# Minibinder mutations against a DUF47 domain-containing protein

A proline, set where a loop runs into a helix, marked the binding site on the target, a DUF47 domain-containing protein from an Acidobacteriota bacterium. The binder was a minibinder of 76 residues. Nothing was measured in a lab, and both structures and outcomes were computed predictions.

Target sequence: MFRLKLIPREEKYFDLFNEMATHIHASAKLLAQLFNEFDKAEHYAHQIKDLEHQCDELTHAVVKKINQTFITPIDREDIYALSKALDDIIDLIDSAASRTLLYKIAGATDTARRQADVIARATAEITQAVARIKSNTGMQQYFIAIHTLENEGDSLFREAVAQLFQDHQDPLEVIKWKDLYETLERAIDKCEDVANVLESIMLKHA

Starting binder: ENFNYTPEEIGEALALVAVDQIKILKKFGFNDTDDKDIKEFVKDFVEQFKPILKNEESREIAYKIVLDAVRKELKK

A model of the two together, with the target as the first chain:
């Protein structure tokens, strides 16, 4: 009972994580819109870049708060791992959008649109799971959903790469699209990494 | 459609992609300057494109171009 009064009541870490997750999901939706409206690609890519900058600022705020706090609500290593894994997702979303402009891609393939949809759905599940860290209840359904989406993303990527290397393909288009598909797949993989970090946190505090 | 790119032209396109991947890895905290690891990264990267660089001489040309570009980016 005496020690319960020493537990910090400031849980701004969870507020920072929720804000990051909201920005990540918003960026994923913008990427999906970019792939449906290529004539506006620069506009969407600029908005995604702004959200990436905001998430970078939130990551710095997490690091600053760790340095200012003697007692944390969850392990410091887990706070850092979660903030890093979240920031990596939006970095990859931003990279995919930037590559669209760099390679002067004129339209999305069906696979790229499906990959963007998987990212948007996976990041929506992440927002739900992150919102539940504090209560440590009801997160498992979101981990299962994210793992299922990662399996879908892996299948999409493997099929797309196999098709790219068929005979008579323009080598420069193969290089561009292989890179874009891989960037999108890495974003999906990072969503699974977040789920794995959250599951570890949940099990530590069960 | 006839796609008659030289190995050098393909190598330059691959170099652009590889450099951009290095920029992303730097954001993730990658700061490894060990030349052995750089060479392995570039070798593995070029090998992924074997179907469009079918002969070994073409891959060696692309490897050297990509390696030079990656080394320059890592010195920044």
């Amino acid at each position: 009972m005496f020690r319960l009064k020493l537990i910090p009541r400031e849980e701004k870490y969870f507020d920072l994580f929720n804000e990051m997750a909201t920005h990540i999901h918003a960026s994923a939706k913008l990427l999906a819109q970019l792939f449906n409206e290529f004539d506006k690609a620069e506009h969407y890519a600029h908005q995604i870049k702004d959200l990436e900058h905001q998430c970078d600022e939130l990551t710095h705020a997490v690091v600053k708060k760790i340095n200012q706090t003697f007692i944390t609500p969850i392990d410091r290593e887990d706070i850092y791992a979660l903030s890093k894994a979240l920031d990596d997702i939006i970095d990859l979303i931003d990279s995919a959008a930037s590559r669209t402009l760099l390679y002067k891609i004129a339209g999305a393939t069906d696979t790229a649109r499906r990959q963007a949809d998987v990212i948007a759905r996976a990041t929506a599940e992440i927002t739900q799971a992150v919102a539940r860290i504090k209560s440590n209840t009801g997160m498992q359904q979101y981990f299962i959903a994210i793992h299922t989406l990662e399996n879908e993303g892996d299948s999409l990527f493997r099929e797309a790469v196999a098709q790219l290397f068929q005979d008579h393909q323009d080598p420069l288009e193969v290089i561009k699209w292989k890179d874009l598909y891989e960037t999108l797949e890495r974003a999906i993989d990072k969503c699974e990494d977040v789920a794995n970090v959250l599951e570890s946190i949940m099990l530590k505090h069960a | 459609e006839n796609f008659n790119y030289t190995p050098e032209e393909i190598g330059e396109a691959l170099a652009l992609v590889a450099v951009d991947q290095i920029k992303i890895l730097k954001k993730f905290g990658f700061n490894d300057t060990d030349d052995k690891d750089i060479k392995e990264f570039v070798k593995d990267f070029v090998e992924q494109f074997k179907p469009i660089l079918k002969n070994e001489e073409s891959r060696e040309i692309a490897y050297k171009i990509v390696l030079d570009a990656v080394r320059k980016e890592l010195k920044k």

The proline, target Pro171, shared a nonpolar patch with Phe165, Leu172 and Ile175. The binder met it with an N-terminal loop and helices 1 and 2, and helix 1 continued across a more charged surface. Each step mutated the parent, meaning the best binder so far.

Step 1. Phe3Pro/Ala13Lys/Lys27Trp changed the loop and helix 1. Phe3 had rested on target Gln169, Asp170 and Pro171, Ala13 had grazed target Leu172 and Ile175, and Lys27 had just reached target Glu52, Asp91 and Asp94. Predicted affinity fell sharply. The variant could not be placed reliably, and no single mutation could be blamed.

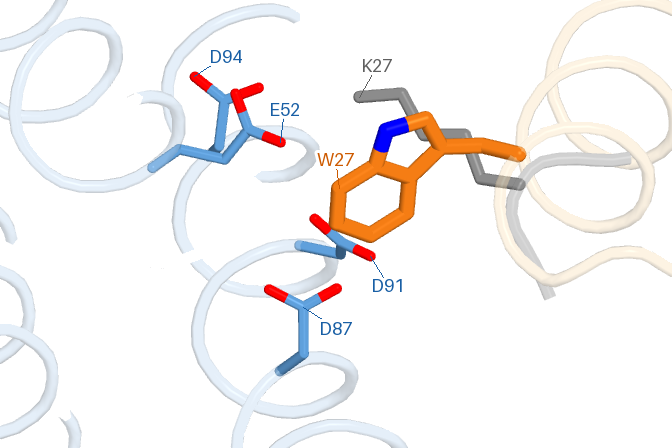
Lys27Trp overlaid on the parent's pose, with the old side chain gray, the new one orange, and target Glu52, Asp87, Asp91 and Asp94 blue. In every panel, a dashed line is a polar contact in that particular model; the description keeps to bonds found in a majority of the models.

Step 2. Ala13Leu enlarged the helix 1 residue at the edge of target Leu172 and Ile175. It was predicted to impair binding. The resulting pose was uncertain, so the contacts did not explain why leucine fared poorly beside nonpolar partners.

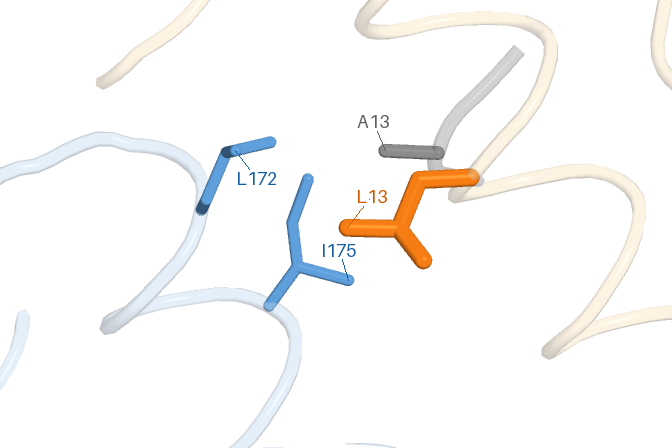
Ala13Leu beside target Leu172 and Ile175.

Step 3. Phe3Leu/Tyr5Trp/Phe28Glu replaced the loop aromatics covering target residues Gln169 to Leu172, along with a helix 1 ring lying against target Asp88, Asp91 and Leu92. Predicted affinity was much lower, and no dependable complex emerged. The reshaped loop may have fitted badly, or the target's aspartates may have repelled the glutamate.

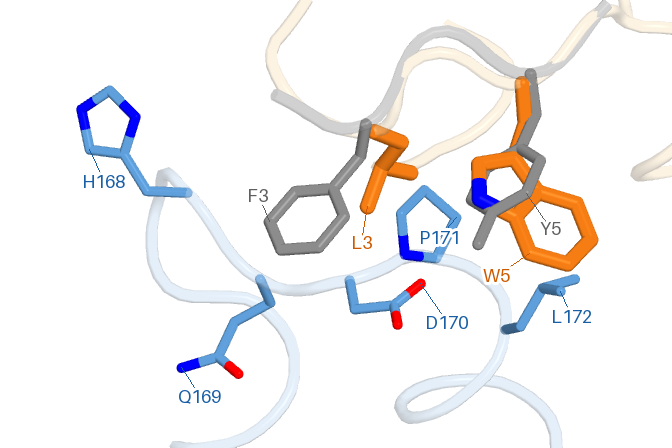
Tyr5Trp and Phe3Leu overlaid on the parent's pose, with target residues His168 to Leu172.

Step 4. Ile24Leu altered the helix 1 side chain resting on target Ser95. Predicted affinity rose greatly, and the variant became the parent. Leu24 still lay against that serine, while in the loop binder Tyr5 gained a hydrogen bond to target Asp170. Leucine suits helices better than β-branched isoleucine and may have let the whole binder settle more favorably.

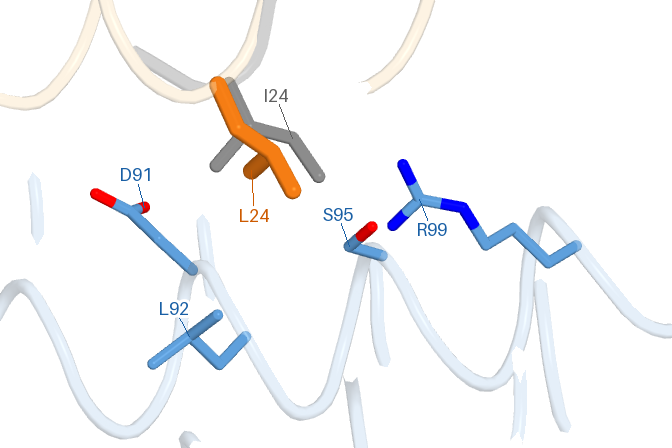
Ile24Leu among target Asp91, Leu92, Ser95 and Arg99.

Step 5. Lys27Phe removed a helix 1 charge that, in the new parent, formed salt bridges with target Glu52 and Asp91. The mutation was predicted to be strongly deleterious. The ring still touched target Asp91 but could not pair with the acids, which was the likely cost. Binder Ile10 gained contact with target Pro171, but the hydrogen bonds to target Asp170 and Lys84 disappeared, as did the packing of Leu24 against target Ser95.

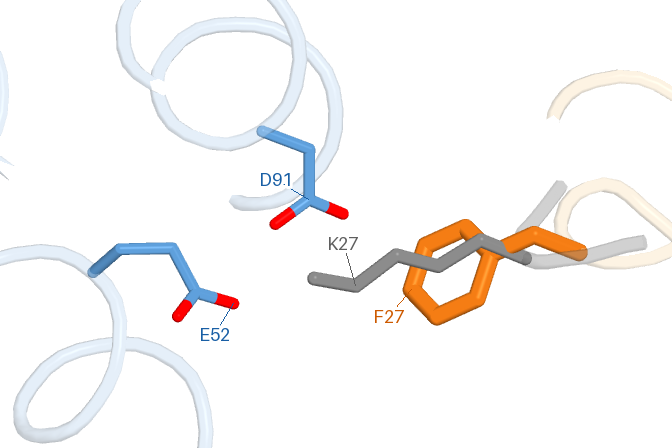
Lys27Phe facing target Glu52 and Asp91.

Step 6. Phe3Arg replaced the loop ring lying over target Gln169, Asp170 and Pro171. Predicted affinity fell. Arg3 only brushed the proline, although binder Ile10 now packed against it. A flexible, charged side chain probably covered this turn less well than a flat ring.

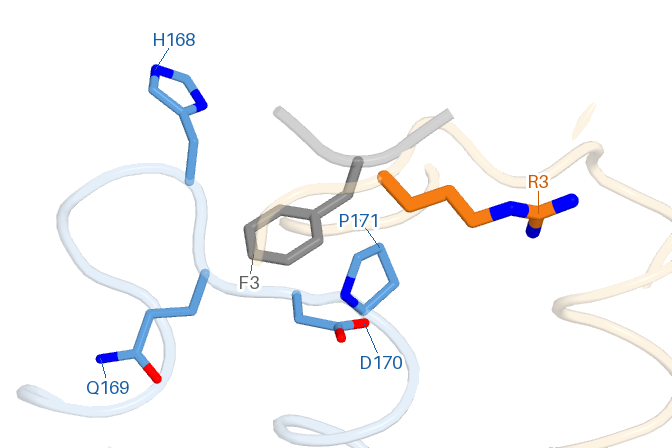
Phe3Arg near target His168, Gln169, Asp170 and Pro171.

Step 7. Glu1Asp/Phe3Tyr/Val17Asn changed the same ring, a terminal residue with no steady partner, and a helix 1 valine set against target Tyr103, Ile175 and Asp179. The combination was predicted to impair binding severely and gave no trustworthy pose. Placing polar asparagine in a packed helical position was one plausible cause, but it was not tested alone.

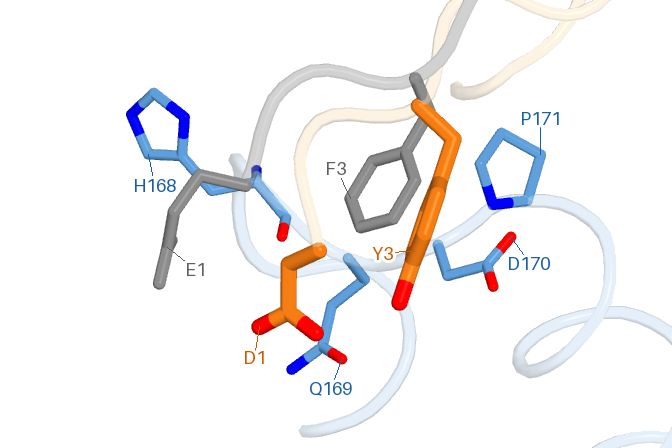
Phe3Tyr and Glu1Asp overlaid on the parent's pose, with target residues His168 to Pro171.

Step 8. Tyr5Phe/Asp20Asn/Leu24Tyr altered the loop and helix 1. Tyr5 had hydrogen-bonded to target Asp170, Asp20 had skimmed target Arg99, Leu102 and Tyr103, and Leu24 had met target Ser95. Predicted affinity was far lower, with the binder's position unresolved. Either the missing hydroxyl at position 5 or the added bulk at 24 could have contributed.

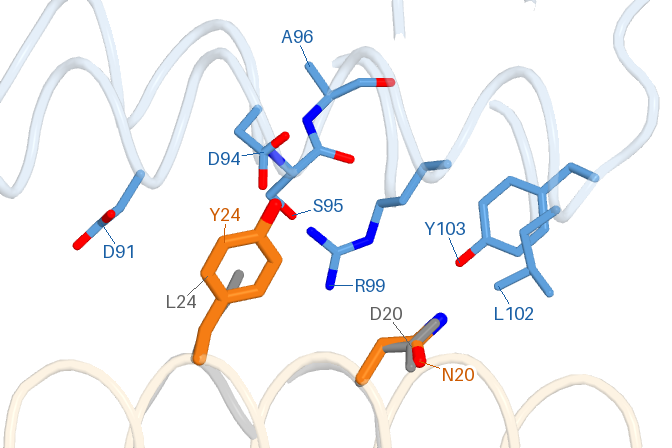
Leu24Tyr and Asp20Asn overlaid on the parent's pose, near target Asp91, Ser95, Arg99, Leu102 and Tyr103.

Step 9. Tyr5Val shortened the loop residue that bonded to target Asp170 and covered target Pro171 and Leu172. Predicted affinity fell steeply. No reliable structure resulted, but valine presumably lacked both the reach of the ring and its ability to hydrogen-bond.

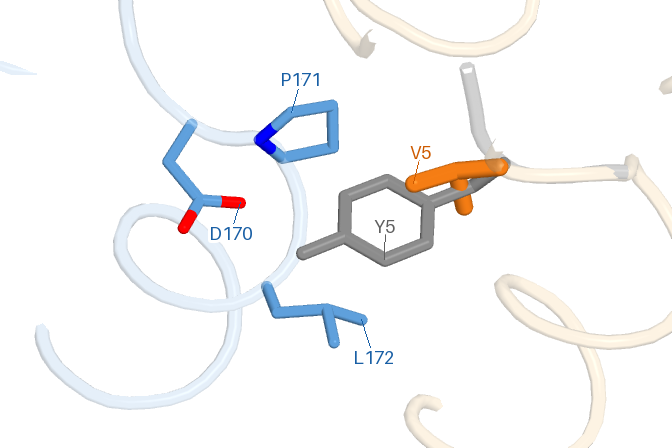
Tyr5Val overlaid on the parent's pose, beside target Asp170, Pro171 and Leu172.

Step 10. Ile10Val/Lys27His/Phe49Tyr spanned helices 1 and 2. Ile10 had lightly touched target Pro171 and Ile175, Lys27 had paired with target Glu52 and Asp91, and Phe49 had sat against target Phe165, Ile175 and Lys178. The set was predicted to be deleterious. His27 hydrogen-bonded to target Asp91 without any salt bridge, Tyr49 no longer packed against target Phe165, and Tyr5 lost its bond to target Asp170. Weaker charge pairing would fit step 5, though its share was unknown.

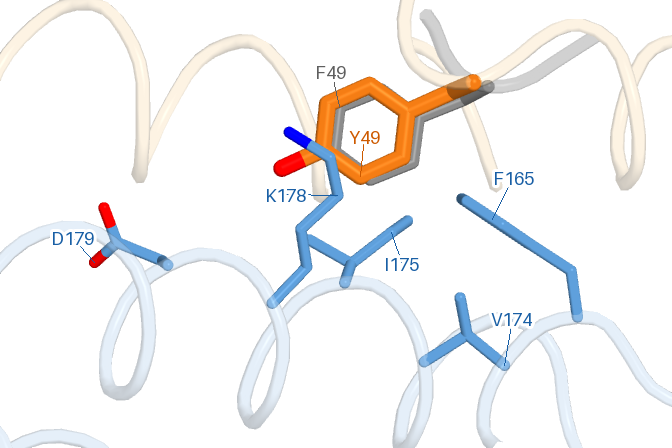
Phe49Tyr among target Phe165, Val174, Ile175, Lys178 and Asp179.

Step 11. Tyr5Gly removed the entire loop side chain that met target Asp170, Pro171 and Leu172. Predicted affinity was much lower, and the binder found no convincing placement. Together with Tyr5Val, this suggested that the tyrosine anchored the loop, which glycine may also have loosened.

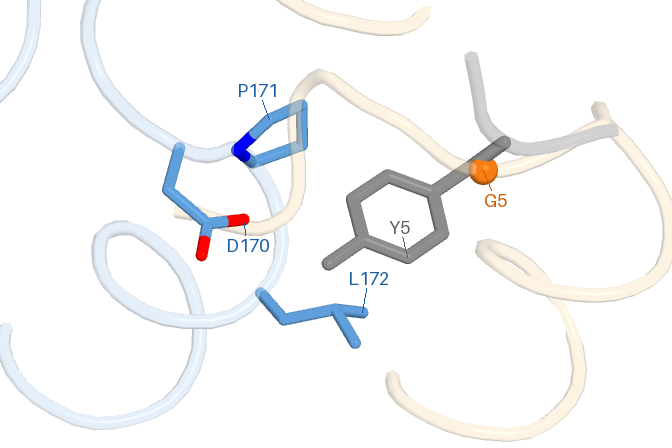
Tyr5Gly overlaid on the parent's pose, beside target Asp170, Pro171 and Leu172.

Step 12. Val17Phe put a ring where helix 1 met target Tyr103, Ile175 and Asp179. It was predicted to impair binding greatly. The geometry of the complex was left in doubt, but a space that suited valine was probably too tight for phenylalanine.

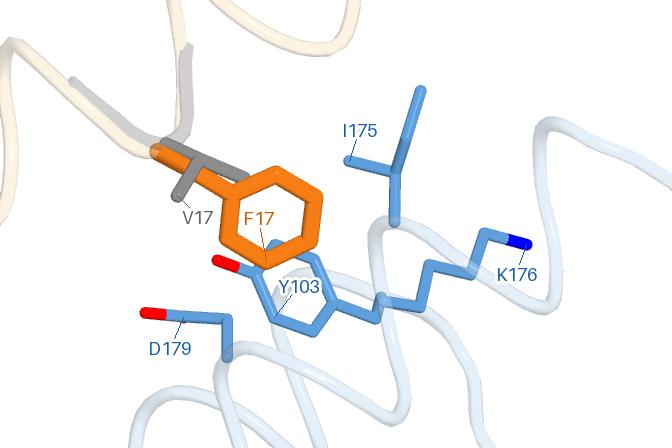
Val17Phe overlaid on the parent's pose, among target Tyr103, Ile175, Lys176 and Asp179.

Step 13. Lys27Asp/Gln48Phe/Phe49Pro changed the salt-bridging lysine and adjacent residues of helix 2, where Gln48 had hydrogen-bonded to target Lys178 and Phe49 had contacted target Phe165, Ile175 and Lys178. Predicted affinity fell heavily, and no pose was dependable. An acid facing acids and a proline within a helix were both plausible liabilities.

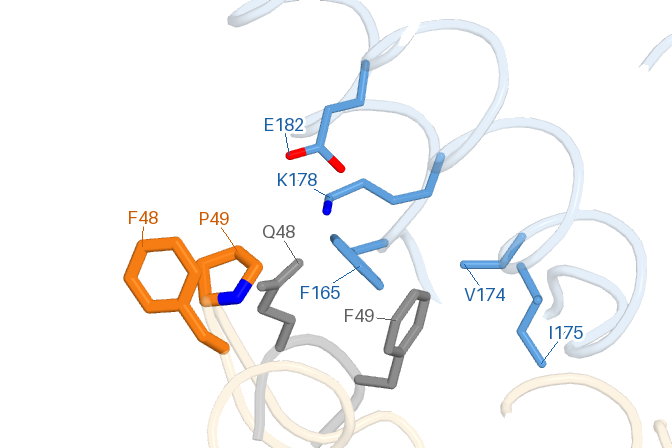
Phe49Pro and Gln48Phe overlaid on the parent's pose, near target Phe165, Val174, Ile175, Lys178 and Glu182.

Step 14. Asp20Thr/Phe28Gln/Phe30Glu altered helix 1 and the following loop. Asp20 had only skimmed target Arg99, Leu102 and Tyr103, Phe28 had leaned on target Asp88 and Leu92, and Phe30 had no lasting contact. Predicted affinity was higher, and all three mutations were carried forward. Thr20 packed against target Arg99, and binder Leu16 gained target Leu102 and Tyr103. Gln28 retained contact with target Asp88 and the backbone hydrogen bond to target Lys84, while Glu30 stayed out of the interface. Closer packing along the helix may have helped, as may a polar amide among charged neighbors.

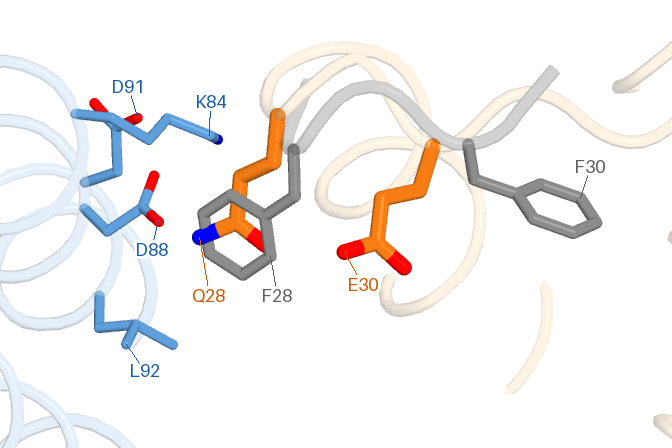
Phe28Gln and Phe30Glu with target Lys84, Asp88, Asp91 and Leu92.

Step 15. Gln48Ser/Phe49His/Ile52Leu reworked the face of helix 2 that met target Phe165, Pro171, Ile175 and Lys178. It was predicted to be neutral, so the parent stayed. Ser48 kept the hydrogen bond to target Lys178. His49 lost target Phe165, whereas Leu52 added target Phe165 and Val174, so losses and gains may have balanced.

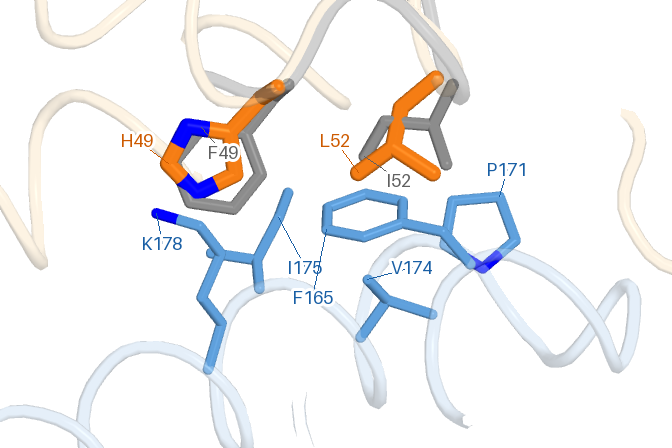
Ile52Leu and Phe49His against target Phe165, Pro171, Val174, Ile175 and Lys178.

Step 16. Ile52Tyr enlarged the helix 2 residue on target Pro171 and Ile175. Predicted affinity was essentially unchanged, and the mutation was not kept. Tyr52 held on to the proline and traded target Ile175 for Phe165 and Val174, while binder Pro51 lost contact with target Phe165. The ring seemed merely to redistribute the packing.

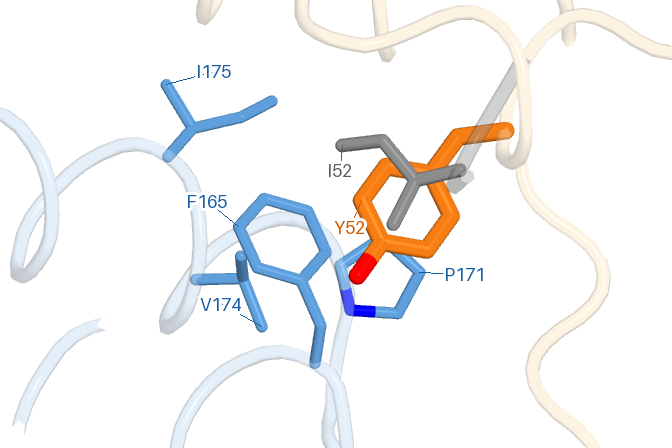
Ile52Tyr against target Phe165, Pro171, Val174 and Ile175.

Step 17. Ala13Leu/Gln21Asp/Phe49Tyr involved helices 1 and 2. Ala13 had grazed target Leu172 and Ile175, Gln21 had hydrogen-bonded to target Asp179, and Phe49 had lain against target Phe165, Ile175 and Lys178. The combination was predicted to improve binding and was kept. Leu13 packed against target Leu172, Ile175 and Lys176, and Tyr49 retained the old ring's partners. Asp21 formed salt bridges with target Arg99 and Arg186, which may have outweighed its closeness to the like charge of target Asp179. Ala13Leu alone had lowered predicted affinity in step 2, so its effect may have depended on the surrounding sequence, or the other mutations may have offset it.

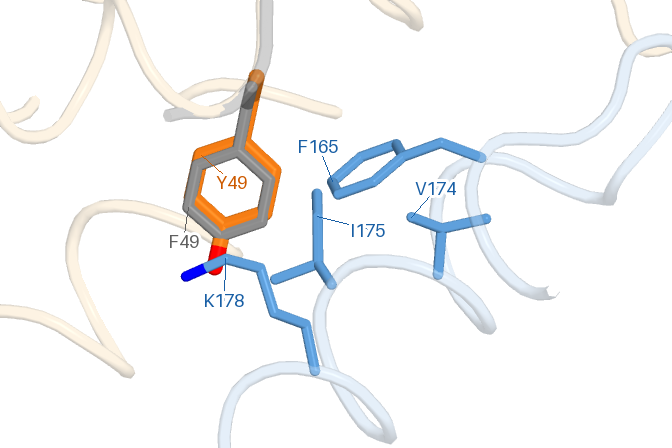
Phe49Tyr beside target Phe165, Val174, Ile175 and Lys178.

The best design overall came from step 17 and carried Ala13Leu/Asp20Thr/Gln21Asp/Ile24Leu/Phe28Gln/Phe30Glu/Phe49Tyr. Its predicted affinity was far higher than that of the starting binder, and its interface was modelled with confidence.

Final binder: ENFNYTPEEIGELLALVAVTDIKLLKKQGENDTDDKDIKEFVKDFVEQYKPILKNEESREIAYKIVLDAVRKELKK

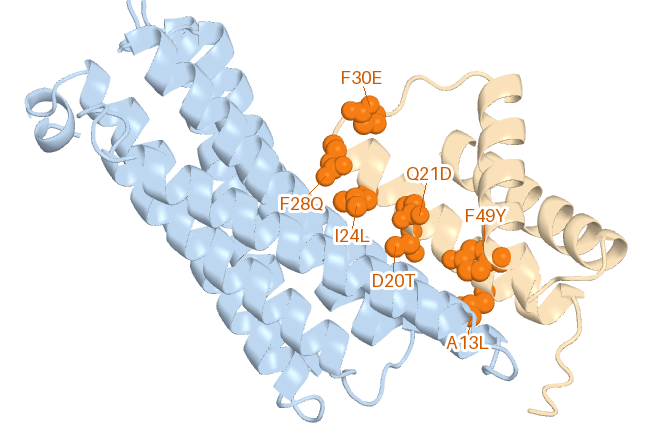
The whole final complex, with the target pale blue, the binder pale orange and side chains that differ from the start as orange spheres.

Around target Pro171, the predictions favored aromatic residues in the binder's loop: Phe3 for packing, and Tyr5 for packing and a hydrogen bond to target Asp170. On binder helix 1, they favored compact, nonpolar Val17, leucine over isoleucine at 24, and positively charged Lys27 opposite target Glu52 and Asp91. Binder Leu13, Thr20, Gln28 and an Asp21 facing the target's arginines were favored only within combinations. Helix 2 was more tolerant, accepting a hydrogen-bonding residue at 48, several aromatic rings at 49, and aliphatic or aromatic side chains at 52.

The predictions disfavored arginine at binder position 3, small residues at 5, a bulky ring at 17 and loss of the positive charge at 27. Tyrosine at 24, glutamate at 28 and proline at 49 also looked worth avoiding, although each appeared only alongside other mutations.